A nanobody against a nuclear transport factor 2 family protein

The target, a nuclear transport factor 2 family protein from Erythrobacteraceae, had this sequence: MRHSAIAILACTTLASAAPLGAQTQRDVVSEHNAAYSAGDFDAFMQTFADDAVVVVEGYEFRGRAAIAQSYAPNFGPGAPQARIQRAGRATGGGVVQRESYVYADGTEVCCTVTAIWVEGGEIVRVMVDTGQLGG

The starting nanobody was: DVQLQESGGGLVQAGGSLRLSCAASGSNLHTGTVGWWRQAPGKEREFVARIFSGILTDLADSVKGRFTISIDSAENTLALQMNRLKPEDTAVYYCFAREGGEYWGQGTQVTVSS

The two are predicted to dock like this:
Amino acid sequence: MRHSAIAILACTTLASAAPLGAQTQRDVVSEHNAAYSAGDFDAFMQTFADDAVVVVEGYEFRGRAAIAQSYAPNFGPGAPQARIQRAGRATGGGVVQRESYVYADGTEVCCTVTAIWVEGGEIVRVMVDTGQLGG
Amino acid sequence: DVQLQESGGGLVQAGGSLRLSCAASGSNLHTGTVGWWRQAPGKEREFVARIFSGILTDLADSVKGRFTISIDSAENTLALQMNRLKPEDTAVYYCFAREGGEYWGQGTQVTVSS
């Protein structure tokens, strides 16, 4: 059996057909982080599910509009460049990462710890500045 | 210890603009939560704007689209740009930081005349 929704002449690989909504072709967290580091706001926002939630100190930014408003200042003129490193896994398979921010004057602010969960190839939940992995 | 000092308040006509600054010493404004709260005479202190963890911005509904909050890392100052000011914005504005403990500035008066 070969894949999936598209019949292409292809020599096969085997071993898997993508499940419904799976992100078998791309790592959406890597895309999210690359967009953040590049200052590409449209690409950054594209990685979120429509109903995603970002949580910080118990406060929720729910949905793409609220998330966009909260993050937009980090992508405008004078915004710092994000530098992101994987740091482990959280409960439920979340990606844990450490984030630092480099400003134009060379100042580097470190560190924010962020956990990111993915469903169906889209980011559905982000927890910012958690004190614990898997919190 | 953390010390916060506001400046930039004053009298302005409705529709005008002001920029408040908060100089911080003893702490980096990018860690924890920093922001602006205000208190009008006879009213409780109310939230205006804040930045969580240096990256996530939250604004009170009454100021969205008019006020902008930012951190200047080189000067270690927190700014509030206030545009299209209304008489209802008249208040003492307080800088706030939470990093281990809660810290408040002494406040700066903003008066918006009609």

Numbering runs sequentially along each chain rather than by an antibody scheme. All structures and binding effects here came from computed models, not measurements.

The site combined strand residues of the target, including V54, V56, Y59, F61 and V128, with the helical S70 and Y71 and neighbouring loops. The nanobody's CDR2 made most of the contacts, while H30 and T33 in CDR1 reached target Y103 and E57, and R98 in CDR3 formed a salt bridge with that glutamate. Each step mutated the template, the best nanobody so far, and was compared with it.

The first step changed T to R at position 57, in CDR2. This form was predicted to perform on a par with the template. Arginine kept the backbone hydrogen bond to target S70 and the packing on P73, and added a hydrogen bond to N74, but binder L56 lost contact with target V54. The template stayed.

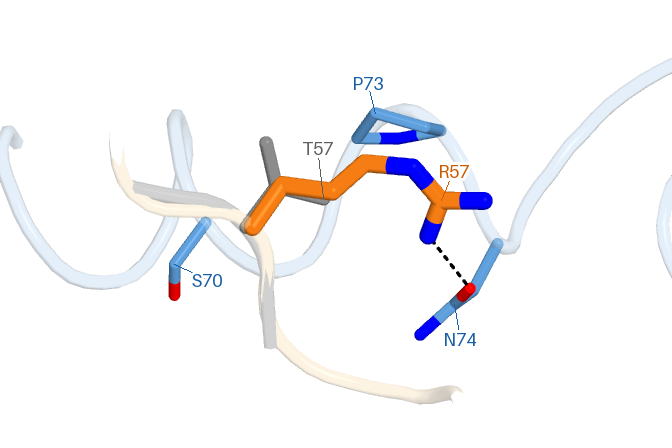
T to R at position 57 with target S70, P73 and N74, showing the old side chain in gray, the new in orange and target residues in blue. Each close-up shows one of several predicted models, with close polar atoms joined by dashes; some don't hold up in repeat predictions, and the text doesn't count them.

Next came L to G at position 56, T to G at position 57 and D to P at position 58. Predicted affinity was severely compromised, and no reliable pose emerged. Leucine had lain against target V54, V56, F61, S70, Y71 and V128, threonine against P73, and aspartate had hydrogen-bonded to Y59. Removing so much probably undid the CDR2 contact, though no single mutation could be blamed.

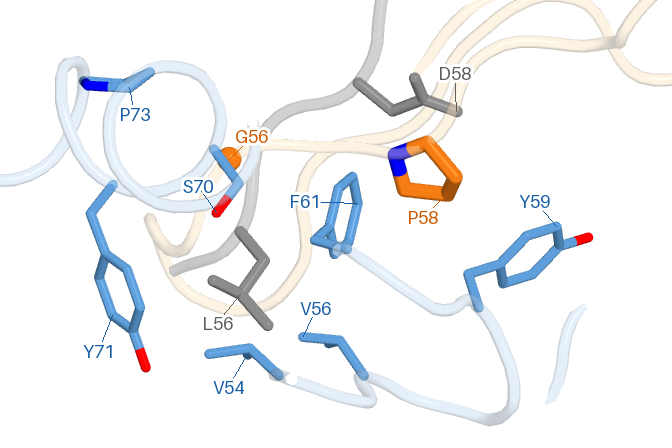
L to G at position 56 and D to P at position 58, with target V54, V56, Y59, F61, S70, Y71 and P73.

H to F at position 30, in CDR1, was predicted to be strongly affinity-reducing. Histidine had hydrogen-bonded to target Y103 and packed against it and V109. Phenylalanine is larger and lacks the ring nitrogens, but without a trustworthy model of the complex, the cause remained open.

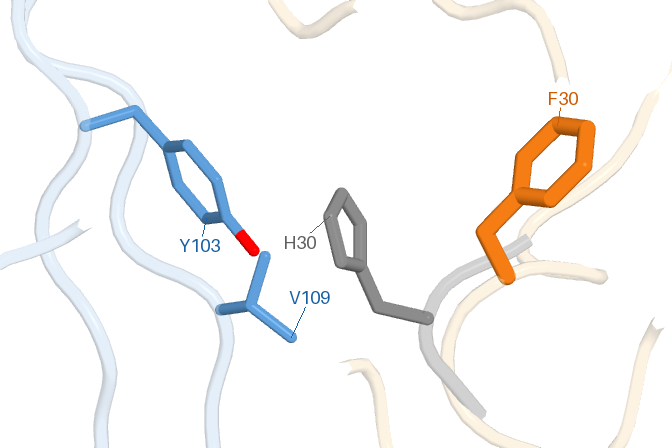
H to F at position 30, overlaid on the earlier pose, with target Y103 and V109.

I'd call L to F at position 56 a heavy loser for predicted binding. The variant could not be placed with confidence. The largely hydrophobic patch around target V56 and Y71 had accommodated a branched leucine, and a rigid ring presumably fitted it poorly.

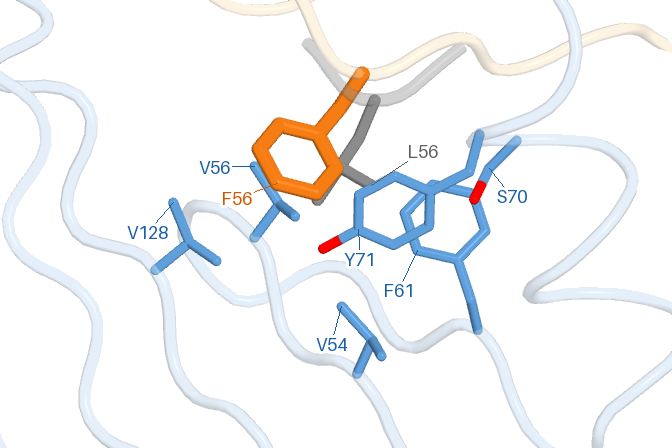
L to F at position 56, with target V54, V56, F61, S70, Y71 and V128.

With G to K at position 32, R to S at position 50 and S to N at position 53, recognition was expected to deteriorate sharply. The original residues had only grazed the target, at E57, Y59 and the region around T112 respectively. No dependable pose resulted, and those faint contacts did not explain the loss.

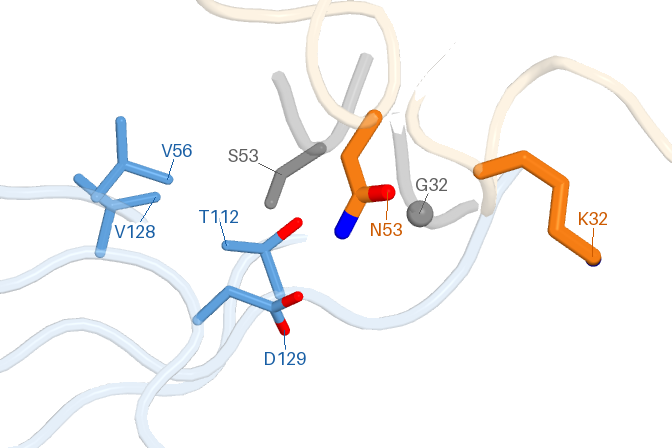
S to N at position 53 and G to K at position 32, overlaid on the earlier pose, with target V56, T112, V128 and D129.

The form with T to Y at position 57 performed better in the prediction and became the template. Tyrosine kept the same backbone bond to target S70 and packing on P73. An aromatic ring may cover a proline better than threonine does, but no new contact accounted for the gain.

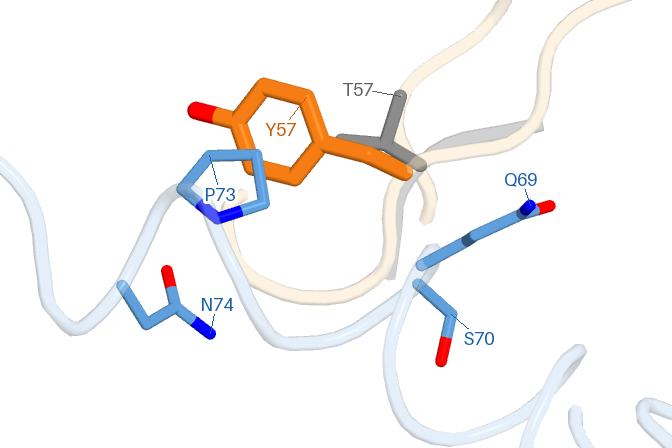
T to Y at position 57, with target Q69, S70, P73 and N74.

For S to R at position 53, in CDR2, modelled affinity improved, and this mutation was carried forward too. Serine had brushed target V56 and T112, and arginine only lightly touched E57, C111 and T112. However, binder I55 now packed on target Y71 and T112, suggesting that the benefit came partly from a better-seated loop.

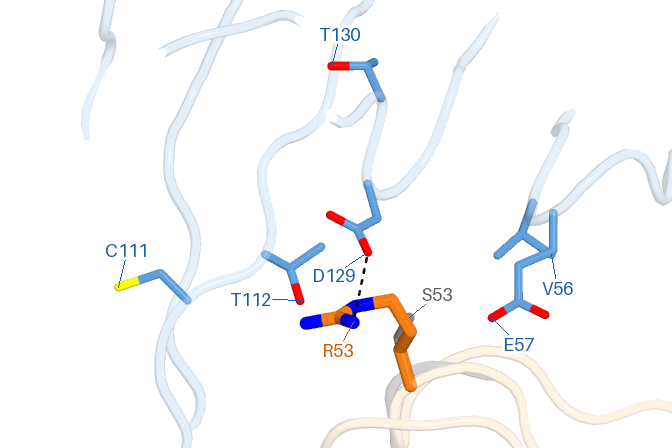
S to R at position 53, with target V56, E57, C111, T112, D129 and T130.

Y to R at position 57 was computed to be affinity-reducing. Arginine kept the backbone bond and the P73 contact and again bonded to target N74, while binder R53 gained a bond to the backbone of target C111. Tyrosine's packing on S70 in this template was lost, which perhaps outweighed both additions. Tyrosine stayed.

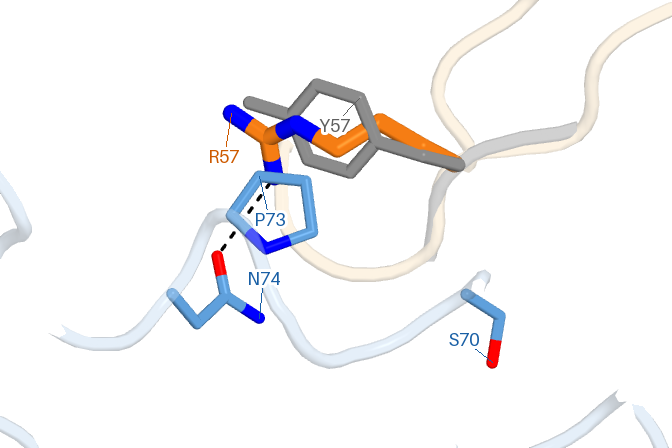
Y to R at position 57, with target S70, P73 and N74.

I'd rate I to G at position 55, in CDR2, as neutral for predicted binding. Isoleucine's packing on target Y71, Y101 and T112 and its backbone bond to N74 disappeared, and the pose shifted. Binder H30 lost its Y103 hydrogen bond and V109 contact, and L56 left V54. In apparent compensation, binder N28 bonded to target T107, and R53 reached V109 and the C110 backbone. The template was unchanged.

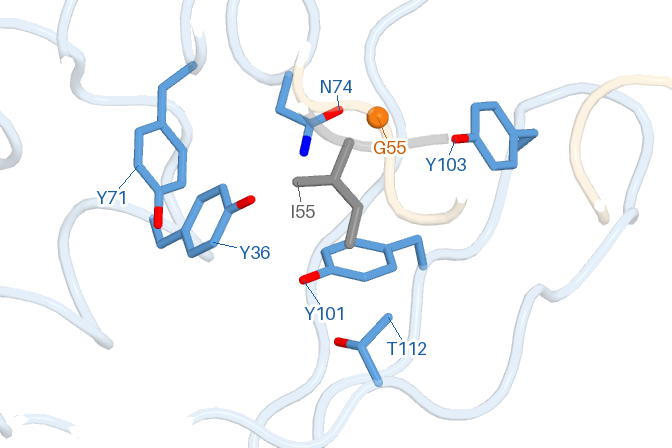
I to G at position 55, with target Y36, Y71, N74, Y101, Y103 and T112.

After G to H at position 100, in CDR3, recognition was expected to continue essentially unaltered. Neither residue made steady contact with the target. Binder R53 picked up the bond to the target's C111 backbone, but the mutation was not kept.

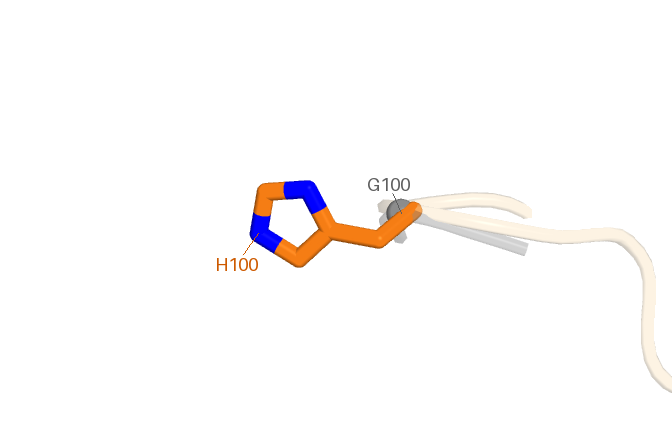
G to H at position 100, with no target residue near enough to draw.

The form with F to N at position 52, in CDR2, was predicted to perform far worse than the template. Phenylalanine had spread across target V56, E57, Y59 and F61, whereas asparagine reached only V56. A small amide seemed a poor substitute for a ring on this partly aromatic surface.

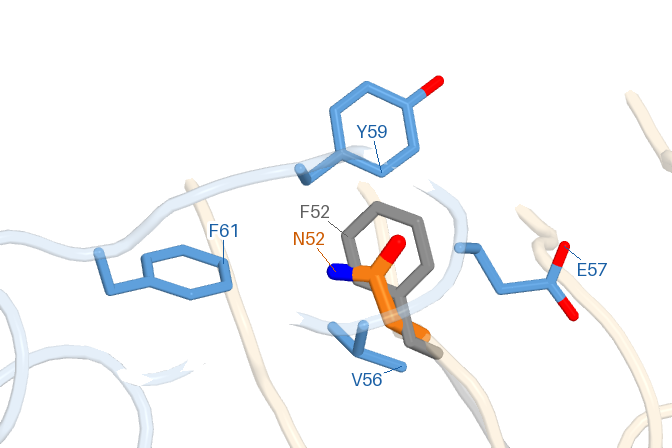
F to N at position 52, with target V56, E57, Y59 and F61.

For I to A at position 55, computed affinity was badly compromised. Alanine kept the backbone bond to target N74 but none of isoleucine's packing, and binder L56 lost target V54 and V128, although R53 gained a bond to the C110 backbone. Since glycine had been tolerated, size alone was no explanation. Perhaps alanine gave up the packing without providing the flexibility to settle into another pose.

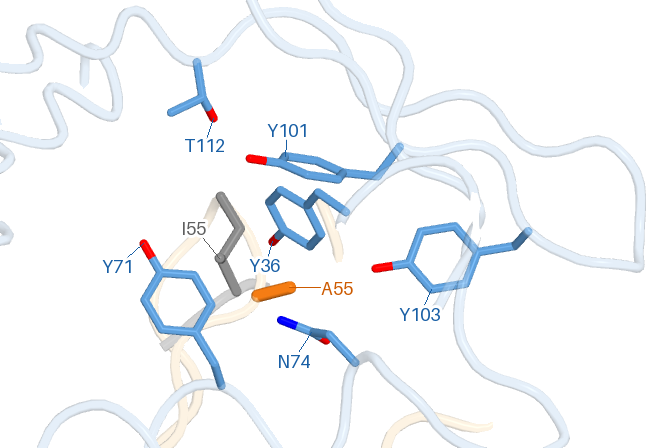
I to A at position 55, with target Y36, Y71, N74, Y101, Y103 and T112.

Another step combined L to F at position 29, I to G at position 55 and Y to R at position 57. The set was predicted to be affinity-enhancing and became the template. The pose shifted, again costing binder H30 its Y103 bond and V109 contact, and L56 its V54 contact. G55 only skimmed the target, but R57 kept tyrosine's contacts with S70 and P73 and added a bond to the Q69 backbone. Binder R53 packed on target V109 and bonded to the C110 and C111 backbone, whose carbonyls are natural partners for arginine. Position 29, in CDR1, made no steady contact before or after. Separately, G55 had been neutral and R57 worse, and F29 was never tried alone, so the credit belonged to the combination.

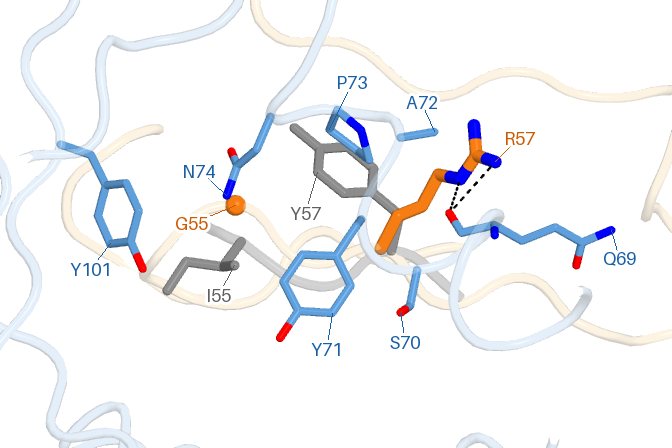
Y to R at position 57 and I to G at position 55, with target Q69, S70, Y71, A72, P73, N74 and Y101.

I'd call H to G at position 30 a major loser for modelled binding. Histidine had still packed on target Y103, while glycine merely brushed V109. Binder T33 gained a backbone bond to target Q132, but R53 lost its bond to C111. The imidazole's fit evidently mattered even without its hydrogen bond.

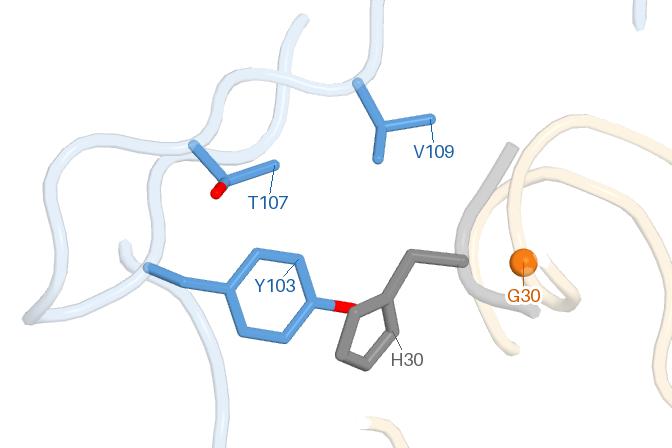
H to G at position 30, with target Y103, T107 and V109.

With R to P at position 53, recognition was expected to deteriorate, and arginine was retained. It had packed on target V109 and Q132 and bonded to the backbone of C110, C111 and T130. Proline, which cannot donate hydrogen bonds, only packed on T130, and an added backbone bond from binder R57 to target S70 apparently did not compensate.

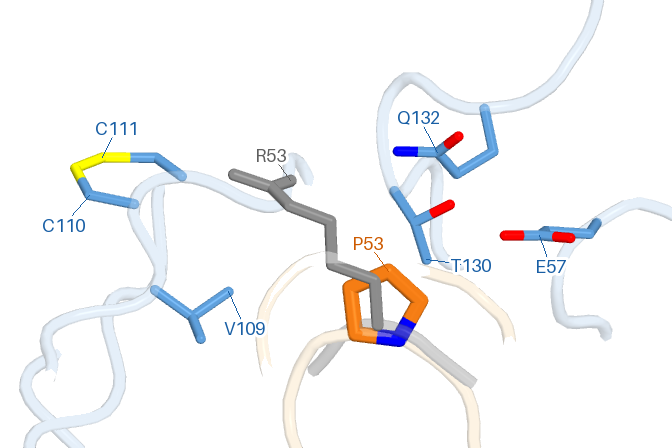
R to P at position 53, with target E57, V109, C110, C111, T130 and Q132.

The form with T to G at position 33, R to K at position 50 and R to K at position 53 performed far worse in the prediction, yielding no credible pose. Binder T33 had bonded to target E57, R50 had bonded to and packed on Y59, and R53 had held the backbone around C110. Lysine keeps the charge but lacks arginine's broad hydrogen-bonding head, a plausible contributor that could not be separated from the loss of threonine.

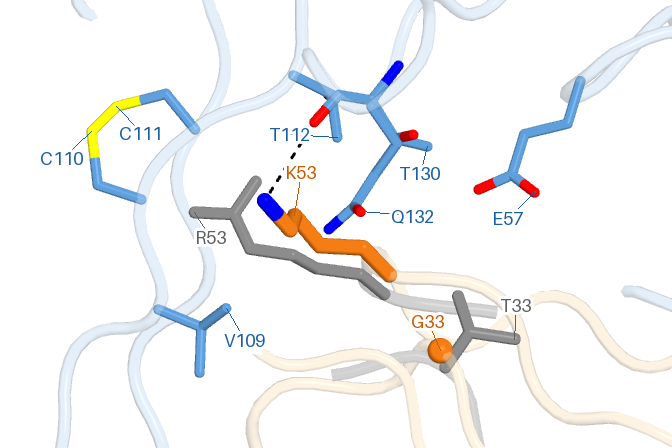
R to K at position 53 and T to G at position 33, with target E57, V109, C110, C111, T112, T130 and Q132.

The best design carried F29, R53, G55 and R57. It had a confidently modelled interface and was predicted to bind far better than the start: DVQLQESGGGLVQAGGSLRLSCAASGSNFHTGTVGWWRQAPGKEREFVARIFRGGLRDLADSVKGRFTISIDSAENTLALQMNRLKPEDTAVYYCFAREGGEYWGQGTQVTVSS

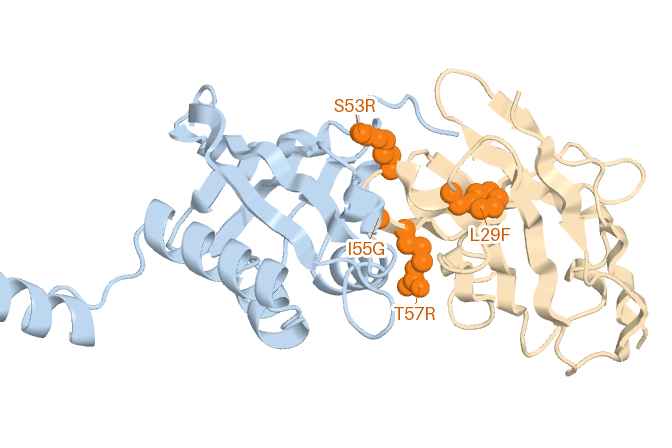
The final complex, with the target in pale blue, the binder in pale orange and side chains that differ from the start as orange spheres.

For this target, the predictions favored an interface carried by CDR2: an aromatic F52 across target V56, Y59 and F61, an aliphatic L56 against V56 and Y71, and a long hydrogen-bond donor, R53, reaching the backbone near C110. Position 57 bonded through its backbone to target S70 and packed on P73, with tyrosine preferred alongside I55 and arginine succeeding alongside G55 and F29. In CDR1 they favored histidine at position 30 against target Y103. Binder T33 and R50 supplied polar contacts to target E57 and Y59, though neither was tested alone. The predictions argued against phenylalanine or glycine at 30, asparagine at 52, proline at 53, alanine at 55, phenylalanine at 56, and stripping down positions 56 to 58 together.